# A nanobody against an Algoriphagus response regulator

The starting design is a nanobody (VHH) that rests all three CDR loops on a LytR/AlgR family response regulator transcription factor from an unclassified Algoriphagus.

Target sequence: MDNKKANTSAIHNNLFIRENGCLIKIKIDEIEFINTEDVNLKIYLKSKQYTLRNPVKDLMRKLPENQFKKVHKFYIVNLKNIETIKRTEIKINRVIIPLSRHYYNEISTSIKKQTISRNQIQ

Starting nanobody: QVQLQESGGGLVQAGGSLRLSCAASGTTLSDYAVGWYRQAPGKQREWVAGIFPGGSTHYADFVKGRFTISRDNAKNTVFLQMNSLKPEDTAVYYCNRGAIHTSSTDGPWGKGTQVTVSS

In silico complex, binder last:
């Protein structure tokens, strides 16, 4: 008998996208970041990526509003997967993502309640 | 049309220096992180160094102290100054813009520039 991981998180944690004619299930919490530079969006997980041909706003309507934030002209990150935030960069897993000054101010405000001491922010 | 072109490689004796260039057209590099990566024959491509908007820099552990990444916005070019070169630095060097992938690589990749360090 195998224990299944799927439980309460499946209700709010699934996104279906169409890639190459197939519907593919993506666990939303496993999305690390999204690259929006190309006509095709690239959705990055820990060890794989998917391509989505829809406009970025179509994707964002399917994602939890307070979980994904734009951090650069072409990058949206999953706040749940951020490891470090510095003034010009965000580290997620083994990827370091550029962070523009405007978005740094916004993301710093959005995580303020979760920040221990104002001198701990780098 | 975005194009990145690597140059500046060559043959150098151990202990020598080279300066690599990553020149861009069709994009403004100062708006992006730019990374240098390398691939030796038979090995996986690995991250070497990165520079971010605003000037912060990062280096892989194996090159820290010997290499310096820098940016010249007027020339739309990123440089990798490589000093104290070792035979194990022999590889094709590539630049890329966007997020910096420190353990695996995401394309697309240009032709790169060959660096060969003789003992």
């Amino acid at each position: 008998m195998d224990n299944k991981k799927a439980n309460t998180s499946a209700i709010h944690n699934n996104l279906f996208i169409r890639e190459n004619g197939c519907l593919i299930k993506i666990k939303i919490d496993e999305i690390e970041f999204i690259n929006t530079e190309d006509v095709n969006l690239k959705i990055y997980l820990k060890s794989k990526q998917y391509t989505l041909r829809n406009p970025v706003k179509d994707l964002m309507r399917k994602l939890p509003e307070n979980q994904f934030k734009k951090v650069h002209k072409f990058y949206i990150v999953n706040l749940k997967n951020i490891e470090t935030i510095k003034r010009t960069e965000i580290k997620i897993n083994r990827v370091i993502i550029p962070l523009s000054r405007h978005y740094y101010n916004e993301i710093s405000t959005s995580i303020k309640k979760q920040t221990i001491s104002r001198n701990q922010i780098q | 049309q975005v194009q990145l072109q690597e140059s500046g490689g060559g043959l150098v004796q151990a202990g020598g220096s080279l300066r690599l260039s990553c020149a861009a057209s069709g994009t403004t590099l100062s708006d992006y992180a730019v990374g240098w990566y390398r691939q030796a024959p038979g090995k996986q491509r690995e991250w070497v160094a990165g520079i971010f908007p605003g000037g912060s820099t990062h280096y892989a552990d194996f090159v820290k102290g010997r290499f310096t990444i820098s940016r010249d916005n007027a020339k739309n070019t990123v440089f990798l100054q490589m000093n104290s070169l070792k035979p194990e630095d022999t590889a094709v060097y590539y630049c890329n813009r966007g997020a910096i992938h420190t353990s695996s690589t995401d394309g697309p990749w240009g032709k790169g520039t060959q660096v060969t360090v003789s003992s």

Numbering is sequential along each chain and follows no antibody scheme. All structures and outcomes here come from calculation, with no experiment behind them.

CDR3 runs along a target strand, where binder Ile100 and Thr102 make backbone-to-backbone hydrogen bonds with target Ile96 and Arg94. Binder Ala99 lies against target Tyr75 and Ile97, and binder Arg97 forms a salt bridge with target Glu37. In CDR2, Phe52 covers target Glu89, Ile96 and Pro98, while Ser56 and His58 hydrogen-bond to that glutamate. In CDR1, Tyr32 meets target His72 and Phe74.

Every edit is to the nanobody. Each design is built on, and compared with, the current lead, initially the starting design.

## The far end of CDR3

Ser103Gly + Asp106Gln is a better predicted binder and becomes the current lead. Gly103 gives up most of the serine's contact with target Arg94. Asp106 only grazes target Tyr44 and Gln49, and Gln106 still only grazes Gln49. These contacts do not explain the gain, and neither edit can be credited alone.

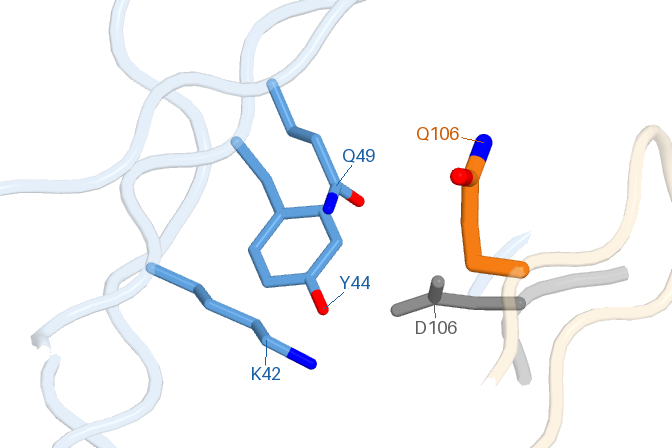
Asp106Gln near target Lys42, Tyr44 and Gln49, with the old side chain gray, the new one orange and target residues blue. Throughout, dashed lines are the polar contacts of just the one model drawn; the discussion ignores those that don't recur across predictions.

With Ser104Arg, predicted affinity is higher, and the edit is carried forward. The serine has no lasting contact with the target, whereas arginine lies against target Ser47 and hydrogen-bonds to its backbone. The longer side chain probably helps by reaching a loop that serine cannot.

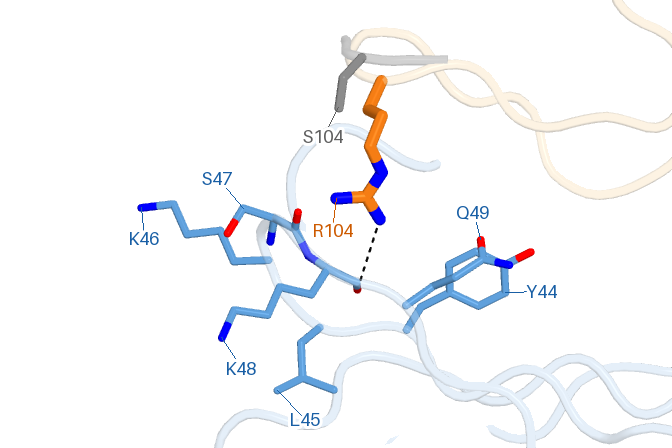
Ser104Arg beside target Tyr44, Lys46, Ser47 and Gln49.

## CDR2 and the surface around target Glu89

Phe52Met + His101Val gives a poorer predicted binder. Methionine keeps target Ile96 and Pro98 and adds Ile97, but leaves Glu89. Val101 keeps the histidine's contact with target Val95 but not with Tyr44, and binder Tyr32 loses target His72. Either edit could be responsible, and neither is kept.

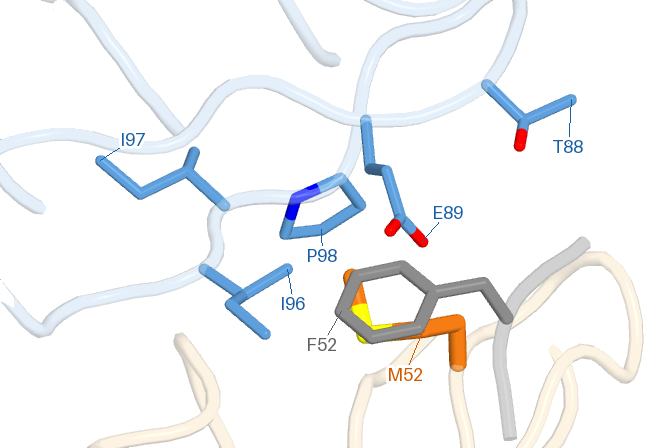
Phe52Met among target Glu89, Ile96, Ile97 and Pro98.

Predicted affinity is far lower for Ser56His + Arg97Val, which is discarded. It has no dependable modelled placement on the target. Both original residues engage target glutamates, Ser56 by a hydrogen bond to Glu89 and Arg97 by a salt bridge to Glu37. Valine cannot replace that charge pairing, though the histidine may also contribute.

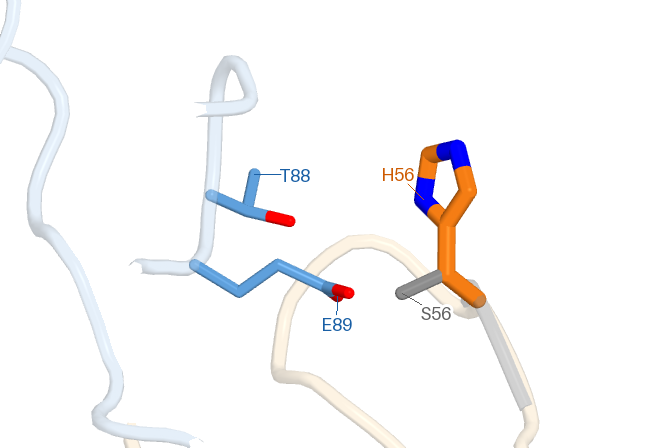
Ser56His laid onto the earlier pose, beside target Thr88 and Glu89.

Phe52Trp + Gly103Ser is a much poorer predicted binder, with no reliable binding position, and is dropped. Tryptophan may be too large for the space phenylalanine fills against target Glu89, Ile96 and Pro98. The starting design accommodates Ser103, which casts suspicion on the tryptophan without isolating it.

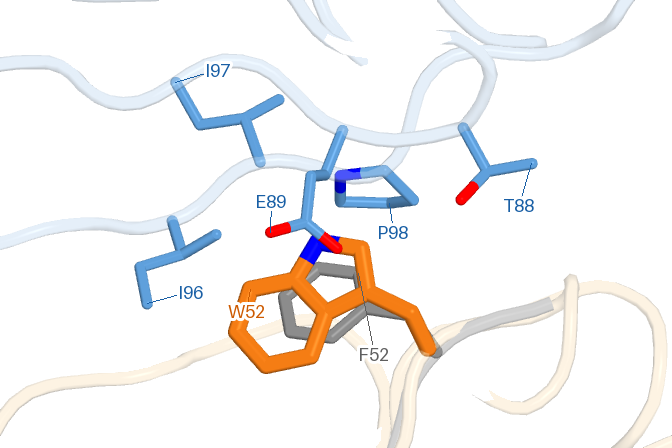
Phe52Trp laid onto the earlier pose, near target Glu89, Ile96 and Pro98.

For Phe52His + Gly103Pro, predicted affinity is much lower, so the current lead stays. How it would sit is uncertain. Histidine brings a polar ring to a partly hydrophobic patch, and proline restricts the backbone next to the Thr102 pairing with target Arg94. Either could be disruptive.

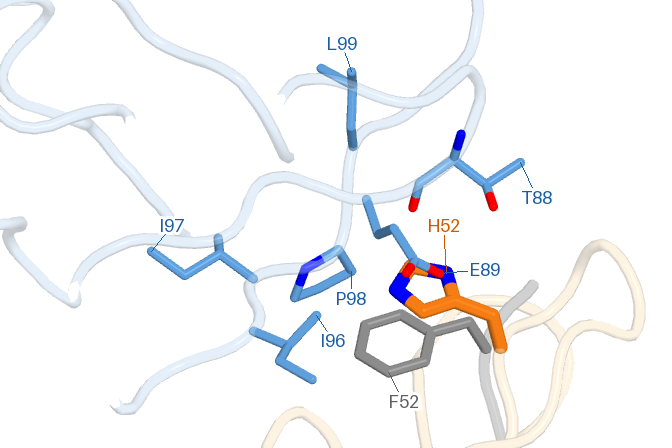
Phe52His laid onto the earlier pose, near target Glu89, Ile96 and Pro98.

Phe52Lys alone makes a far poorer predicted binder and is not kept. Lysine could in principle pair with target Glu89, yet no convincing complex emerges. Placing a charge over target Ile96 and Pro98 probably costs more than that pairing returns.

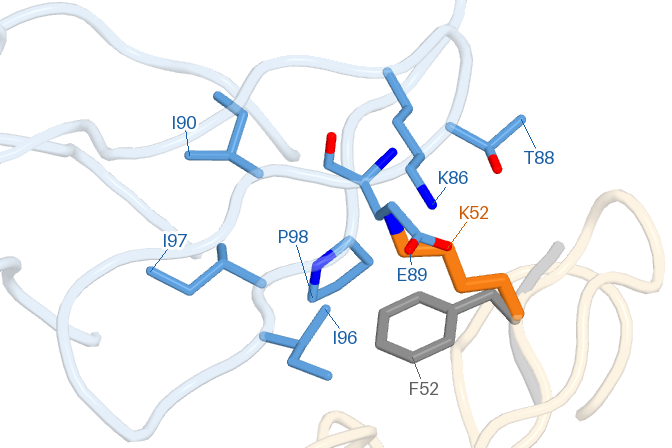
Phe52Lys laid onto the earlier pose, near target Lys86, Glu89, Ile96 and Pro98.

With Phe52Ser, predicted affinity is far lower, and the current lead again stands. This design also lacks a trustworthy placement. A small hydroxyl-bearing side chain presumably offers too little nonpolar surface to replace the ring.

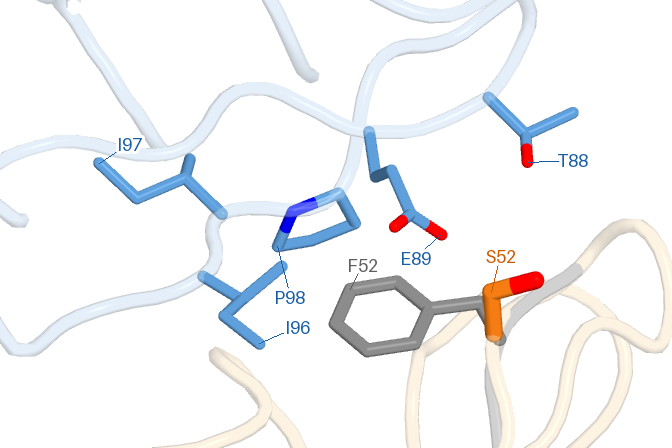
Phe52Ser laid onto the earlier pose, near target Glu89, Ile96 and Pro98.

## CDR1 and CDR2 together

Tyr32Phe + Phe52Val is a far better predicted binder, and both edits enter the current lead. Without the hydroxyl, the ring at 32 keeps target His72 and Phe74 and adds Lys73. Valine retains only target Glu89 of the phenylalanine's partners, and binder Ser56 loses its hydrogen bond there. Binder Ile100, however, now lies against target Ile96.

One reading is that a compact nonpolar residue at 52 lets CDR3 settle closer to the strand. Valine is hydrophobic where serine is not, which may explain why the two small residues fare so differently. The edits arrive together, so their shares of the gain are unknown.

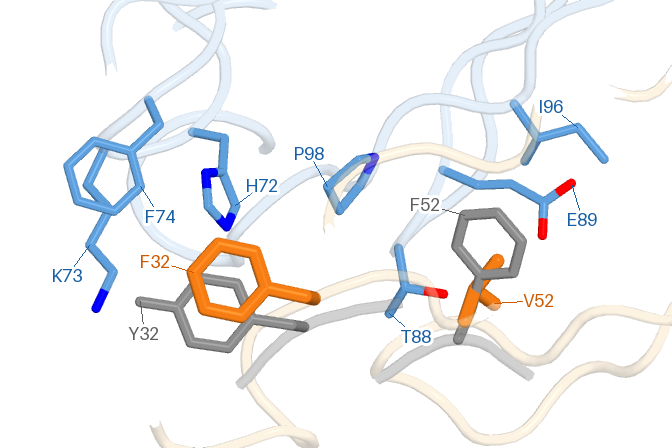
Tyr32Phe and Phe52Val with target His72, Lys73, Phe74, Glu89, Ile96 and Pro98.

## CDR3 and the flanking loops

Predicted affinity is much lower with Gly98Asp + Gly107Glu, which is set aside. The model cannot place it with confidence. Gly98 just brushes target Tyr75 and Pro98, and Gly107 has no persistent contact. The loop may need glycine's small size or flexibility, or the added negative charges may be unwelcome near target Glu37.

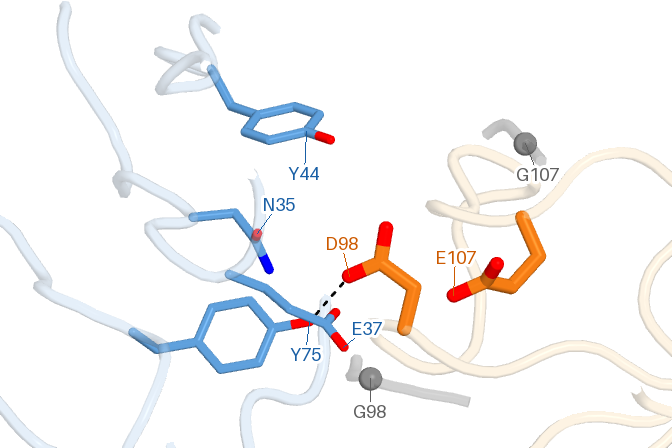
Gly98Asp and Gly107Glu with target Asn35, Glu37, Tyr44 and Tyr75.

Arg97His + Thr102Glu leaves predicted affinity about unchanged and is not adopted. Histidine replaces the salt bridge to target Glu37 with a hydrogen bond and close contact, and binder Phe32 also reaches Glu37. Glu102 preserves the backbone pairing with target Arg94, lies against Arg94 and Ile96, and forms a salt bridge with target Lys91. A loss at one site may offset a gain at the other, or both edits may be neutral.

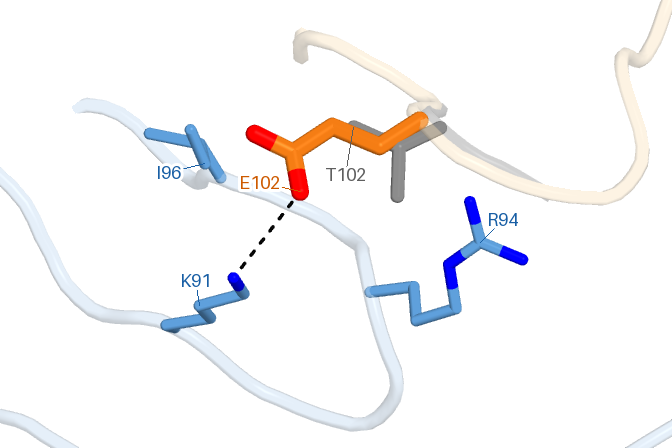
Thr102Glu beside target Lys91, Arg94 and Ile96.

Restoring two starting residues, Phe32Tyr + Gly103Ser, yields a poorer predicted binder and is not carried forward. Tyrosine keeps target His72 and Phe74 but loses Lys73. Serine regains contact with target Arg94, while binder Thr102 loses a backbone hydrogen bond to it. This supports Phe32 and Gly103 as a pair, without separating them.

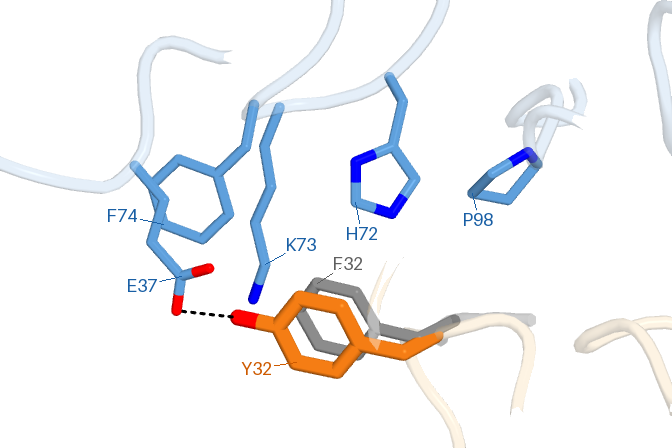
Phe32Tyr near target His72, Lys73 and Phe74.

Ala99Ile makes predicted affinity far lower, so alanine stays. Isoleucine keeps target Tyr75 and Ile97 and adds Phe33, but the backbone hydrogen bond to Tyr75 disappears. Binder Thr102 also loses a backbone hydrogen bond to target Arg94, and binder Gln106 leaves target Tyr44. The added bulk probably pushes CDR3 out of position, at a cost that extra hydrophobic contact cannot repay.

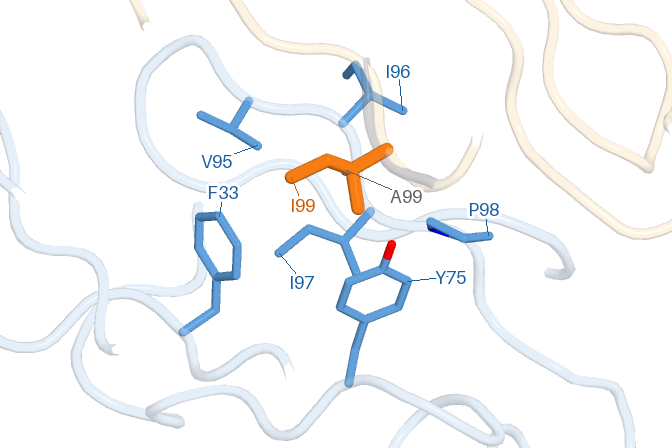
Ala99Ile among target Phe33, Tyr75 and Ile97.

Phe32Val + Ile100Val is a much poorer predicted binder, with no well-defined complex, and is dropped. Both edits trim hydrophobic side chains: the ring spanning target His72, Lys73 and Phe74, and the isoleucine against target Ile96. Losing the ring is the larger change, but its effect is not isolated.

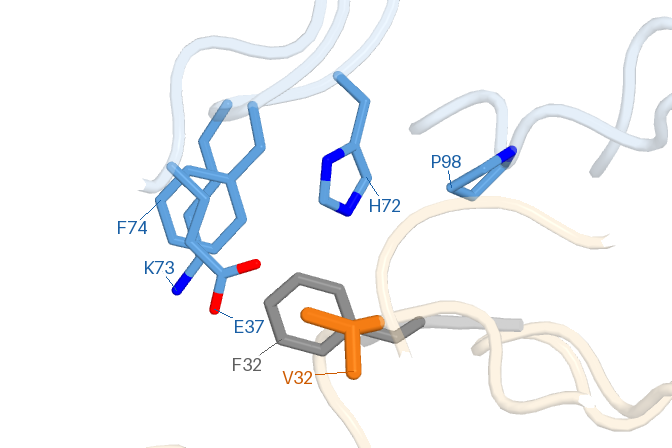
Phe32Val near target His72, Lys73 and Phe74.

## Around target Glu89, Lys73 and Glu37

With Val52Arg + Gly103Tyr, predicted affinity is far lower, and the current lead holds. Arginine forms a salt bridge with target Glu89 but comes close to the like charge of target Lys86. Tyr103 finds no stable partner. The nanobody shifts, gaining contacts such as Phe32 with target Tyr75, while Phe32 leaves target His72 and Asp31 loses its salt bridge with target Lys73. The result fits a nonpolar preference at 52, although the tyrosine may share responsibility.

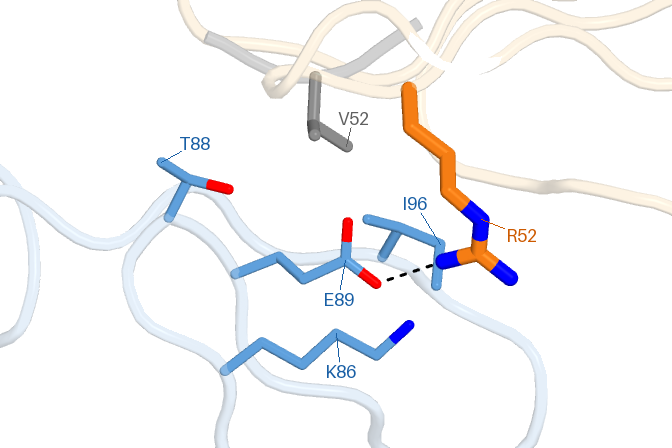
Val52Arg near target Lys86, Glu89 and Ile96.

Asp31Gly + Arg97Asn gives a far poorer predicted binder and is not kept. Glycine preserves the backbone hydrogen bond to target His72 but cannot form the salt bridge with target Lys73. Asparagine loses the salt bridge with target Glu37 and, unlike histidine, makes no steady contact in its place. Removing both charge pairs plausibly explains the drop.

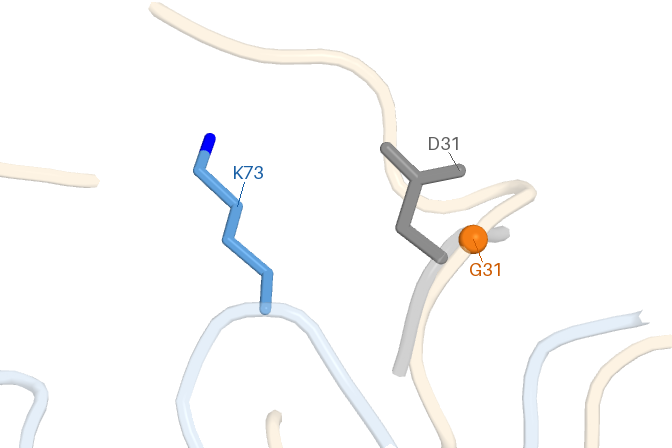
Asp31Gly beside target Lys73.

## What this target wants

The best design carries Tyr32Phe + Phe52Val + Ser103Gly + Ser104Arg + Asp106Gln. Its predicted affinity is far higher than the start's, and its interface is modelled with confidence.

Final nanobody: QVQLQESGGGLVQAGGSLRLSCAASGTTLSDFAVGWYRQAPGKQREWVAGIVPGGSTHYADFVKGRFTISRDNAKNTVFLQMNSLKPEDTAVYYCNRGAIHTGRTQGPWGKGTQVTVSS

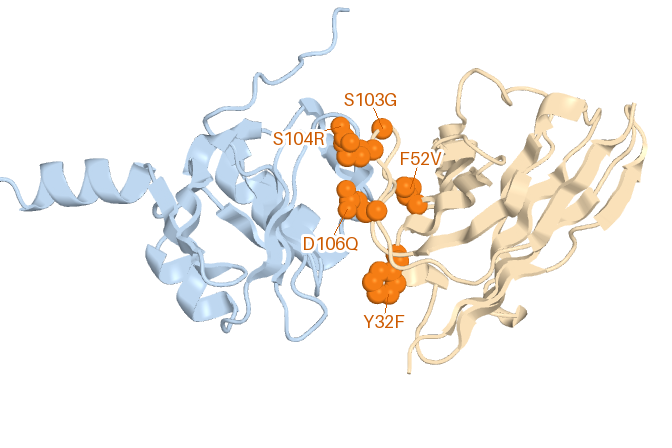
The whole final complex, with the target pale blue, the binder pale orange and side chains that differ from the start as orange spheres.

The predictions favor a CDR3 that holds its backbone against the target strand: a small Ala99 at target Tyr75 and Ile97, a hydrophobic Ile100 at target Ile96, and residue 102 paired with target Arg94. Position 97 appears to need a side chain that engages target Glu37, such as arginine or possibly histidine. Further along, the favored residues are Gly103, Arg104 and Gln106. The glutamine lies against target Tyr44, although the arginine's earlier contact with target Ser47 is not evident in the final model.

In CDR1, the predictions favor an acidic residue at 31 facing target Lys73, and phenylalanine at 32 across target His72, Lys73 and Phe74. In CDR2 they favor a compact nonpolar residue at 52, with His58 hydrogen-bonding to target Glu89.

They argue against polar or charged residues at 52 and added bulk at 99. Less certainly, since the evidence comes from paired edits, they also disfavor tryptophan at 52, acidic replacements for Gly98 and Gly107, trimming Phe32 and Ile100, and removing the flanking salt bridges without replacement.